Target, an FlgD Ig-like domain-containing protein from the FCB group: MQLKQNYPNPFNPATTIPFALSADLFANGHRPVVSLKIYNVLAQLVATPILQGSGEQVDNLQLSCSSATECSFSAYWDGNVRSTGQQAASGVYIYQLVVDGRRFTKKMIIMK

Starting binder, a nanobody (VHH): EVQLVESGGGLVQAGGSLRLSCVASGIDTDLDFAAWYRQPPGNERDWVATIYRKDPYYADSVKGRFTVSRDNAKNTLYLQMNSLEPEDTATYYCWDLDDDIWGQGTLVTVSS

Residues are numbered sequentially along each chain, not by an antibody scheme. Every structure and outcome here was computed by prediction, and none was measured in an assay.

The site combined a hydrophobic target loop (Val41, Leu42, Ala43) with strands bearing Tyr39, Val92 and Ile94, polar Gln96 and Thr105, and basic Arg103 and Lys107. The starting binder met target Leu42 with framework Tyr37 and Trp47. Its CDR2 reached from target Val41 to Lys107, while aspartates in CDR1 and CDR3 formed salt bridges with target Arg103.

## Trial 1: position 56

The edit p.Pro56Leu replaced a CDR2 proline that had no steady contact with the target. Computed binding went up, and the variant became the incumbent. Leu56 made no lasting contact either. Elsewhere, binder Asp96 gained a salt bridge to target Arg103, and binder Tyr57 lost its packing on target Val92. Removing proline's backbone constraint may have let the loop settle differently.

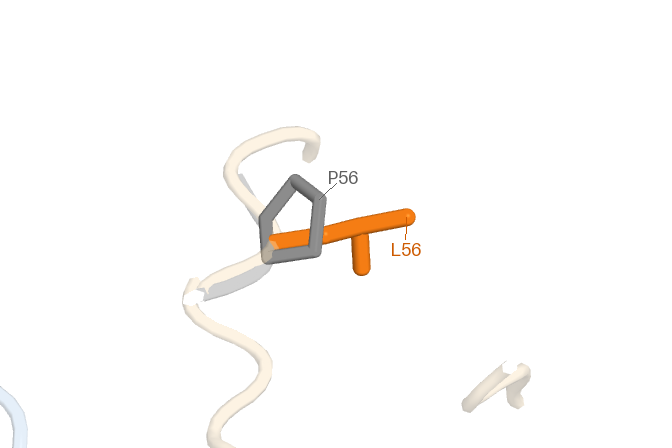
The p.Pro56Leu edit, with the old side chain gray and the new one orange; target residues, blue in close-ups, are too distant to appear here. Only one of the repeated predictions is pictured each time, with dashes for its possible hydrogen bonds; a bond that most other predictions lack is treated as absent in the text.

## Trial 2: position 98

In CDR3, p.Asp98Asn neutralized an aspartate that, in the incumbent, packed and formed a salt bridge with target Lys37 and hydrogen-bonded to target Tyr39 and Gln96. The variant was a poorer predicted binder and was dropped. Asn98 had only a backbone hydrogen bond to target Arg103, and binder Asp96 lost its salt bridge to that arginine. These polar losses probably outweighed new packing between binder Trp47 and target Val41.

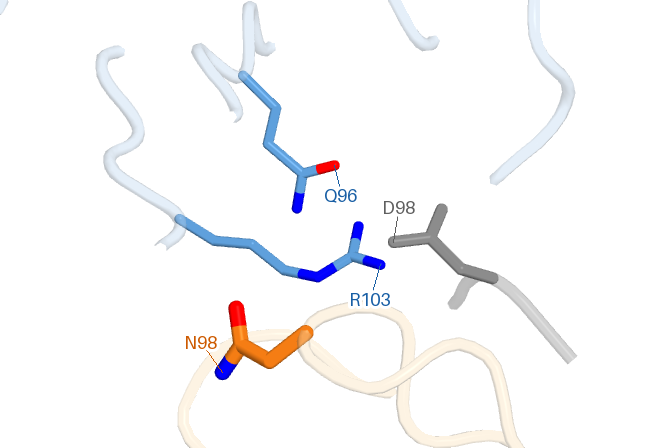
The p.Asp98Asn edit beside target Gln96 and Arg103, with the old binder laid onto the new pose.

## Trial 3: position 52

The edit p.Tyr52Trp enlarged a CDR2 ring that lay against target Ile94, Thr105 and Lys106 and hydrogen-bonded to the latter two. Computed binding went down sharply, so the incumbent stayed. The variant could not be placed reliably on the target. The bulkier indole may have fitted poorly in this version of the binder.

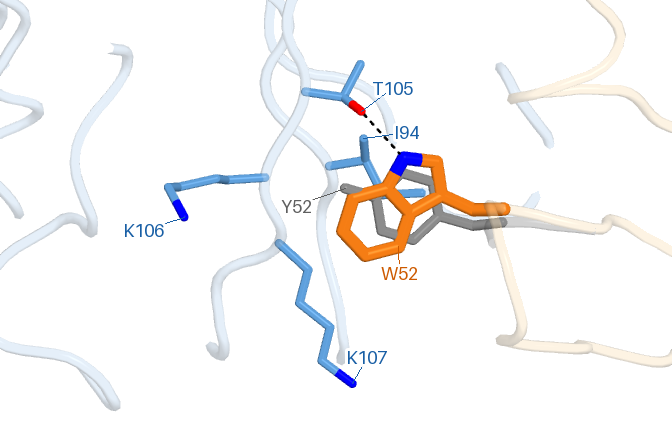
The p.Tyr52Trp edit with target Ile94, Thr105, Lys106 and Lys107.

## Trial 4: positions 33, 52 and 97

All three CDRs changed in p.Phe33Val/p.Tyr52Trp/p.Leu97Phe. Binder Phe33 and Leu97 had both touched target Tyr39 and Ala43, with Phe33 also reaching Ile94, while binder Tyr52 lay over target Ile94, Thr105 and Lys106. This was a far poorer predicted binder and was discarded. No dependable complex emerged. The tryptophan alone had already caused a large drop, so the other edits could not be judged.

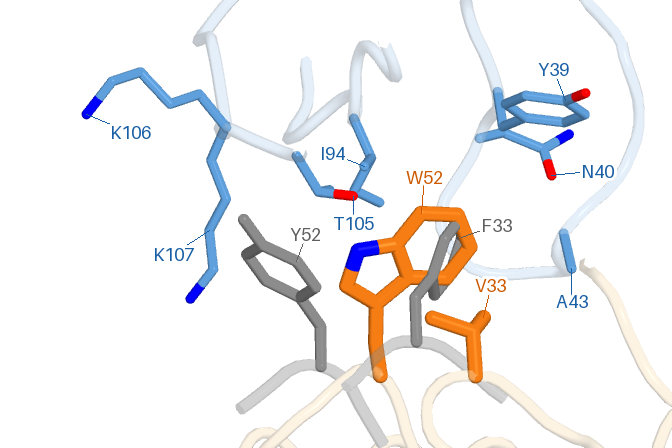
The p.Phe33Val/p.Tyr52Trp edits among target residues including Tyr39, Ala43, Ile94 and Thr105.

## Trial 5: position 57

With p.Tyr57Phe, a CDR2 tyrosine resting on target Val41 lost its hydroxyl. Computed binding fell steeply, and the tyrosine was retained. The binder's placement became uncertain. Phenylalanine could in principle have supplied the same ring packing, so the contacts did not explain the loss.

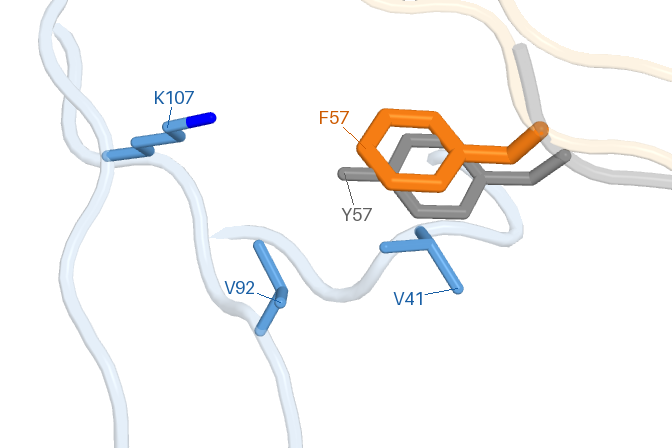
The p.Tyr57Phe edit near target Val41, Val92 and Lys107.

## Trial 6: position 97

The edit p.Leu97Val shortened a CDR3 side chain that sat against target Tyr39 and Ala43. The result was a better predicted binder and took over as incumbent. Val97 kept both contacts, although the salt bridge from binder Asp96 to target Arg103 disappeared. A compact, beta-branched side chain may have covered this patch with less crowding.

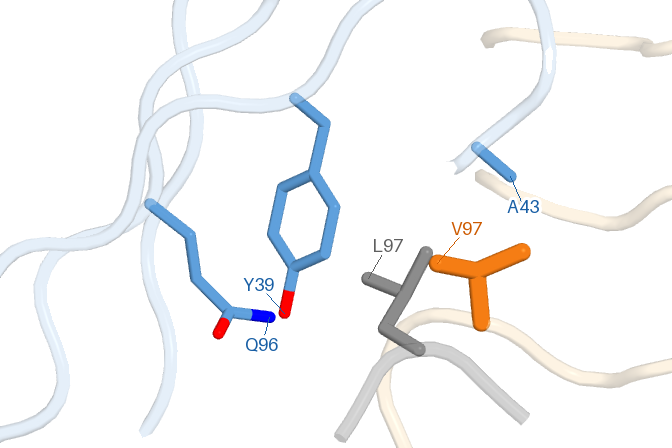
The p.Leu97Val edit with target Tyr39, Ala43 and Gln96.

## Trial 7: position 53

In CDR2, p.Arg53Ser removed an arginine that hydrogen-bonded to both the backbone and side chain of target Thr105. Computed binding went far down, and the edit was set aside. Ser53 held no steady contact with the target. Serine was probably too short to reach the strand, though the missing bonds need not have been the whole cause.

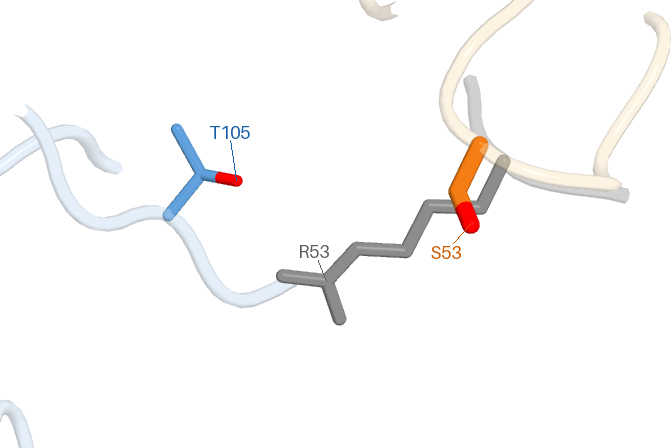
The p.Arg53Ser edit beside target Thr105.

## Trial 8: position 52

The edit p.Tyr52Phe took the hydroxyl from a ring that packed against target Ile94 and Thr105 and hydrogen-bonded to that threonine. Computed binding went down, leaving the incumbent in place. Phe52 preserved the packing without the hydrogen bond, which suggested that the hydroxyl helped a ring of this shape in this setting.

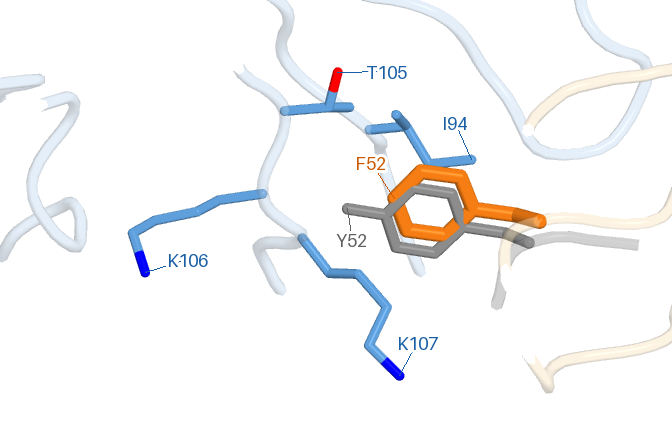
The p.Tyr52Phe edit near target Ile94, Thr105, Lys106 and Lys107.

## Trial 9: position 33

In CDR1, p.Phe33Val replaced the ring spanning target Tyr39, Ala43 and Ile94. The variant was a much poorer predicted binder and was not kept. It had no well-defined position on the target. Valine is also hydrophobic, so the size and flat shape of phenylalanine probably mattered for bridging the target's loop and strands.

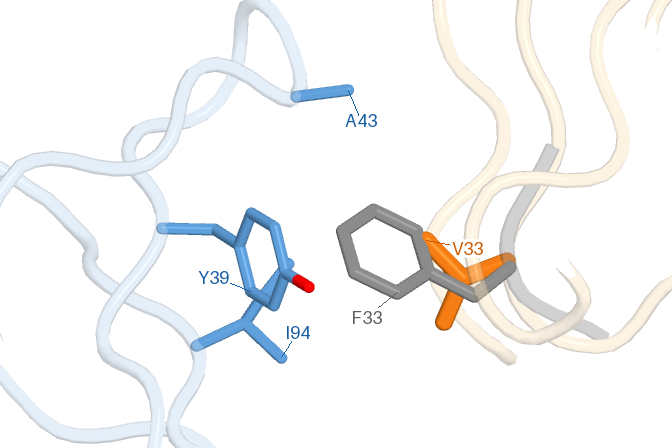
The p.Phe33Val variant laid onto the earlier pose, with target Tyr39, Ala43 and Ile94.

## Trial 10: position 97

The edit p.Val97Ala trimmed the CDR3 residue touching target Tyr39 and Ala43 to a single methyl side chain. Computed binding dropped heavily, and valine stayed. The modelled complex was too uncertain to assign contacts. Taken with trial 6, this suggested a narrow size preference, with leucine tolerated and alanine too small to cover the patch.

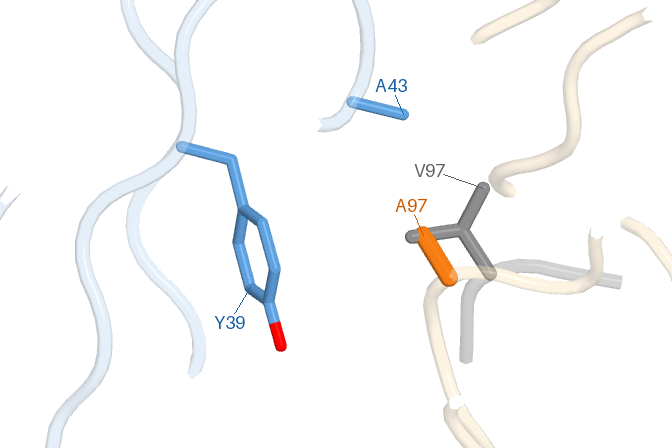
The p.Val97Ala edit beside target Tyr39 and Ala43.

## Trial 11: positions 33, 50 and 57

The combination p.Phe33Pro/p.Thr50Ile/p.Tyr57Pro changed the CDR1 ring on target Tyr39, Ala43 and Ile94, plus two CDR2 partners of target Val41. Binder Thr50 had hydrogen-bonded to that valine's backbone, and binder Tyr57 had packed against it. A far poorer predicted binder resulted and was rejected. No trustworthy arrangement was found. The loss of two rings, the missing threonine hydroxyl or backbone strain from the prolines could each have contributed.

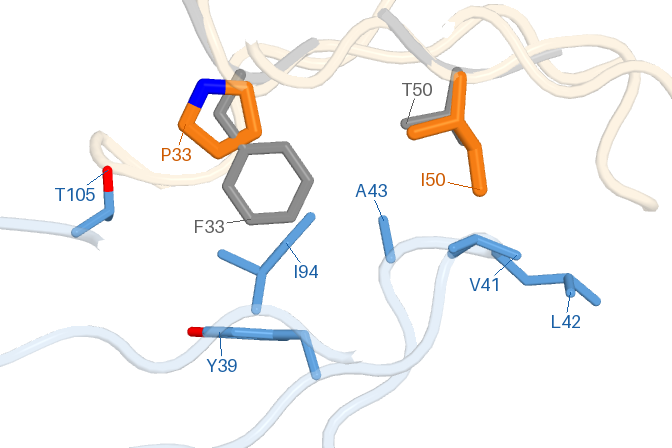
The p.Phe33Pro/p.Thr50Ile edits laid onto the earlier pose, near target Tyr39, Val41, Leu42, Ala43 and Ile94.

## Trial 12: position 57

With p.Tyr57Val, a small branched side chain replaced the CDR2 ring on target Val41. Computed binding went down by a wide margin, and the incumbent stood. The binder could not be positioned with confidence. Since phenylalanine had also fared badly, hydrophobicity alone seemed insufficient here.

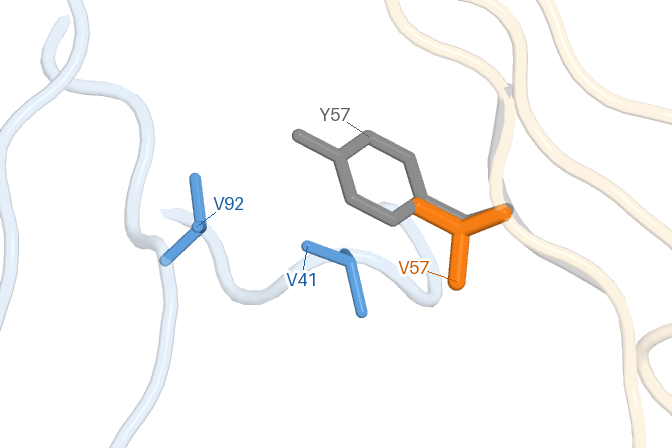
The p.Tyr57Val variant laid onto the earlier pose, with target Val41 and Val92.

## Trial 13: position 98

The edit p.Asp98Asn was made on the incumbent carrying Val97, where the aspartate's only contact was a hydrogen bond to target Gln96. Computed binding went up, and the edit was carried forward. Asn98 kept that bond, packed against target Arg103 and bonded to it through its own backbone. Unlike in trial 2, there was no salt bridge to target Lys37 to give up, which may explain the reversal.

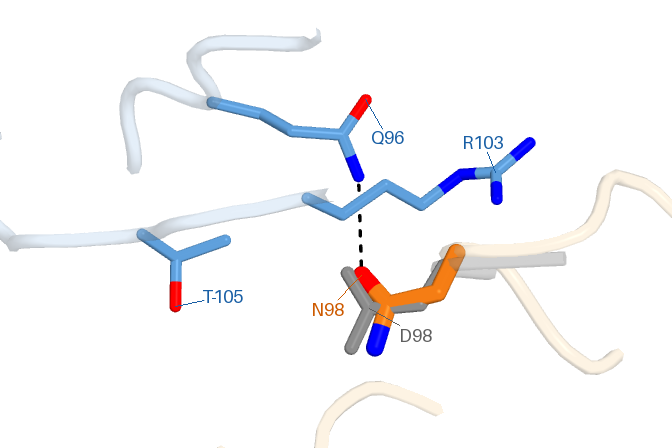
The p.Asp98Asn edit with target Gln96, Arg103 and Thr105.

## Trial 14: positions 33, 50 and 57

Three interface residues changed in p.Phe33Tyr/p.Thr50Trp/p.Tyr57Arg. Binder Phe33 had covered target Tyr39, Ala43 and Ile94, binder Thr50 had packed and hydrogen-bonded with target Val41, and binder Tyr57 had touched target Val41 and Val92. The variant was a much poorer predicted binder and was dropped. It gave no reliable complex. Extra bulk and a charge beside the hydrophobic loop were plausible causes, but the edits could not be separated.

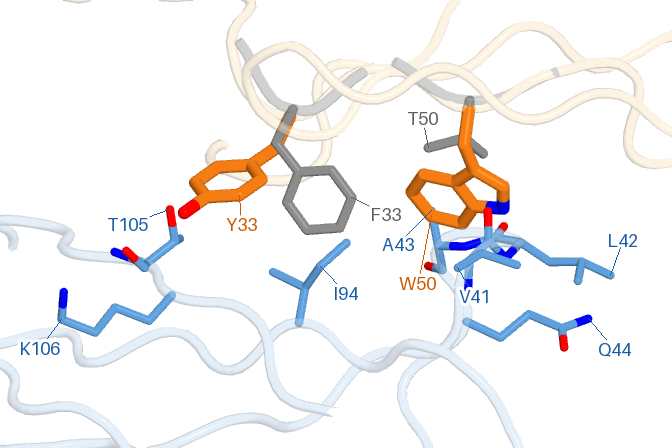
The p.Phe33Tyr/p.Thr50Trp edits laid onto the earlier pose, near target Val41, Leu42, Ala43, Gln44 and Ile94.

## Trial 15: position 33

The edit p.Phe33Lys put a flexible, charged chain in place of the ring on target Tyr39, Ala43 and Ile94. Computed binding fell sharply, so phenylalanine remained. How the variant would sit was unresolved. Like valine, lysine lacked the broad ring surface, and burying its charge on this largely nonpolar patch would probably have added a cost.

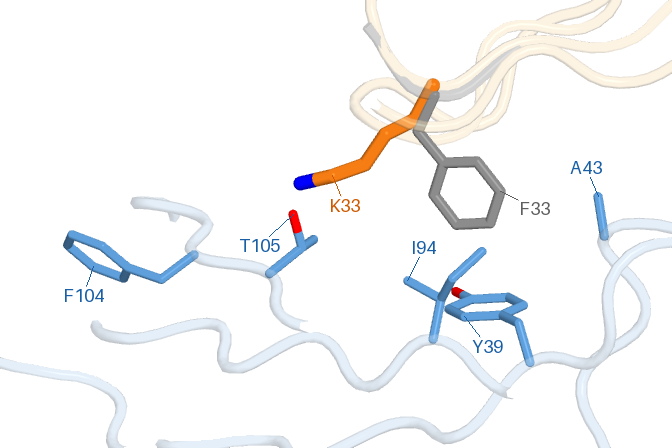
The p.Phe33Lys variant laid onto the earlier pose, among target residues including Tyr39, Ala43 and Ile94.

## Trial 16: position 52

In p.Tyr52Leu, an aliphatic side chain replaced the tyrosine that lay on target Ile94 and Thr105 and hydrogen-bonded to target Thr105 and Lys106. Computed binding was essentially unchanged, and the incumbent was kept. Leu52 retained only the packing. Binder Arg53 lost its bonds to target Thr105, and binder Asp30 replaced Asp99 in a salt bridge with target Arg103. Leucine's shape or this rearrangement may have compensated where phenylalanine had not.

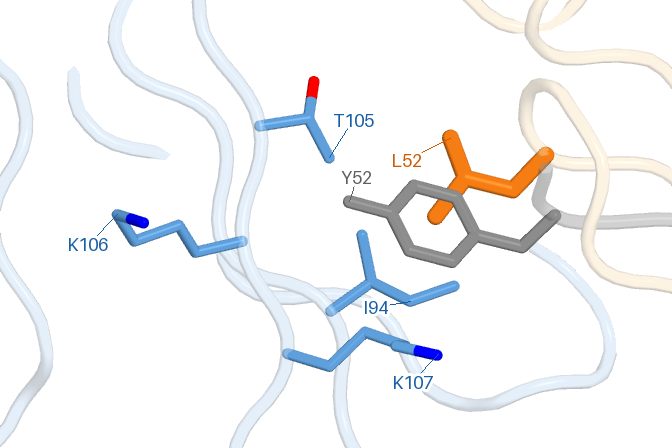
The p.Tyr52Leu edit with target Ile94, Thr105, Lys106 and Lys107.

## Trial 17: position 57

The edit p.Tyr57Leu exchanged the CDR2 tyrosine against target Val41 and Val92 for leucine. This made a far poorer predicted binder, which was discarded. No credible bound arrangement appeared. With phenylalanine, valine and leucine all disfavored, the position seemed to need tyrosine's full length or its hydroxyl, although no hydrogen bond to the target accounted for that.

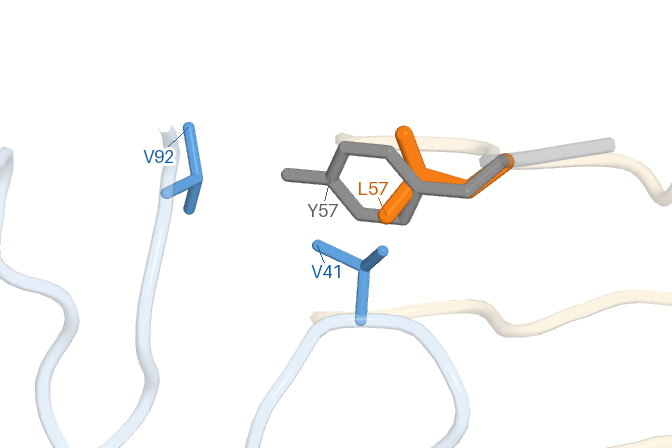
The p.Tyr57Leu edit beside target Val41 and Val92.

## Trial 18: positions 32, 52 and 100

The combination p.Asp32Thr/p.Tyr52Trp/p.Asp100Lys altered two aspartates, in CDR1 and CDR3, that lacked steady target contacts, along with the tyrosine engaging target Ile94, Thr105 and Lys106. Computed binding went up, and all three edits entered the incumbent.

Trp52 packed across target Ile94, Thr105, Lys106 and Lys107 and hydrogen-bonded to the Thr105 side chain, though tyrosine's bonds to the target backbone were gone. Binder Thr32 made no steady contact, and Lys100 only grazed target Tyr39. Binder Trp95 traded packing on target Ala43 for a hydrogen bond to its backbone.

The indole's wider coverage may have helped, but no single edit could be credited. Tryptophan had fared badly in trial 3, so its fit presumably depended on the accompanying edits, the intervening changes at binder positions 97 and 98, or both.

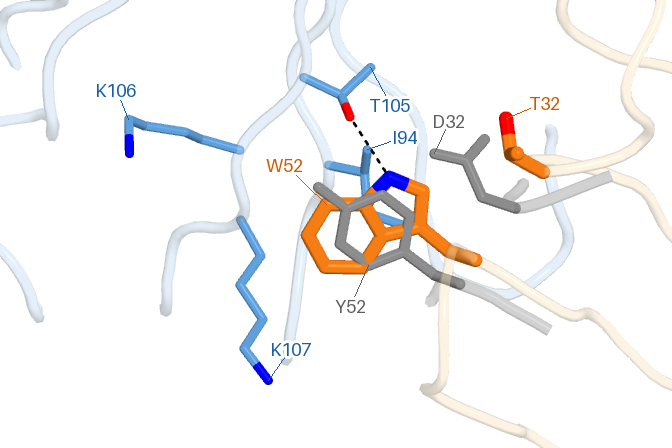
The p.Asp32Thr/p.Tyr52Trp edits with target Ile94, Thr105, Lys106 and Lys107.

## The final design

The best design was the incumbent after trial 18: EVQLVESGGGLVQAGGSLRLSCVASGIDTDLTFAAWYRQPPGNERDWVATIWRKDLYYADSVKGRFTVSRDNAKNTLYLQMNSLEPEDTATYYCWDVNDKIWGQGTLVTVSS

It carried p.Asp32Thr/p.Tyr52Trp/p.Pro56Leu/p.Leu97Val/p.Asp98Asn/p.Asp100Lys and was a far better predicted binder than the start, with a confidently modelled interface.

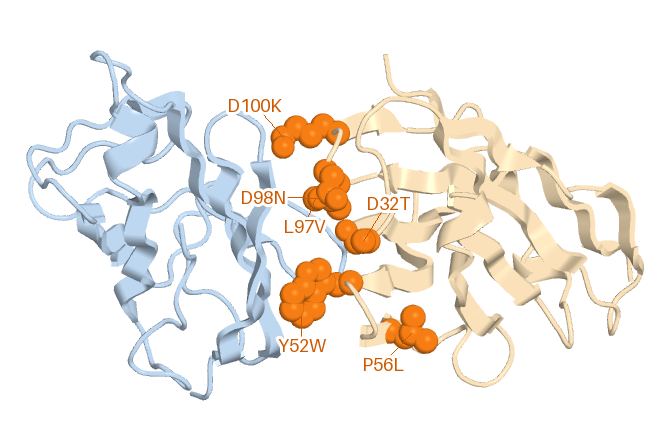
The whole final complex, with the target pale blue, the binder pale orange and side chains that differ from the start as orange spheres.

## What the target wants

Around the target's hydrophobic loop and neighboring strands, the predictions favored binder Phe33 across target Tyr39, Ala43 and Ile94, a compact valine at binder position 97, and binder Tyr57 on target Val41. Binder Tyr37, Thr50 and Trp95 hydrogen-bonded to the loop's backbone and Trp47 packed against it, though none of these four was edited alone.

Along the target strand from Arg103 to Lys107, the predictions favored a large side chain at binder position 52, with Arg53 beside it. Tyrosine and leucine served about equally at 52, while tryptophan was favored only in the final combination. Binder Asp55 and Asp99 paired with target Lys107 and Arg103, respectively, and binder Asn98 linked target Gln96 and Arg103 once Val97 was present.

The changes to avoid, by these predictions, were valine or lysine at binder position 33, serine at 53, alanine at 97, phenylalanine at 52, and every tested replacement of Tyr57. Edits at 52 and 98 reversed their effects as the binder changed, so their predicted value held only for the sequence in which they were tried.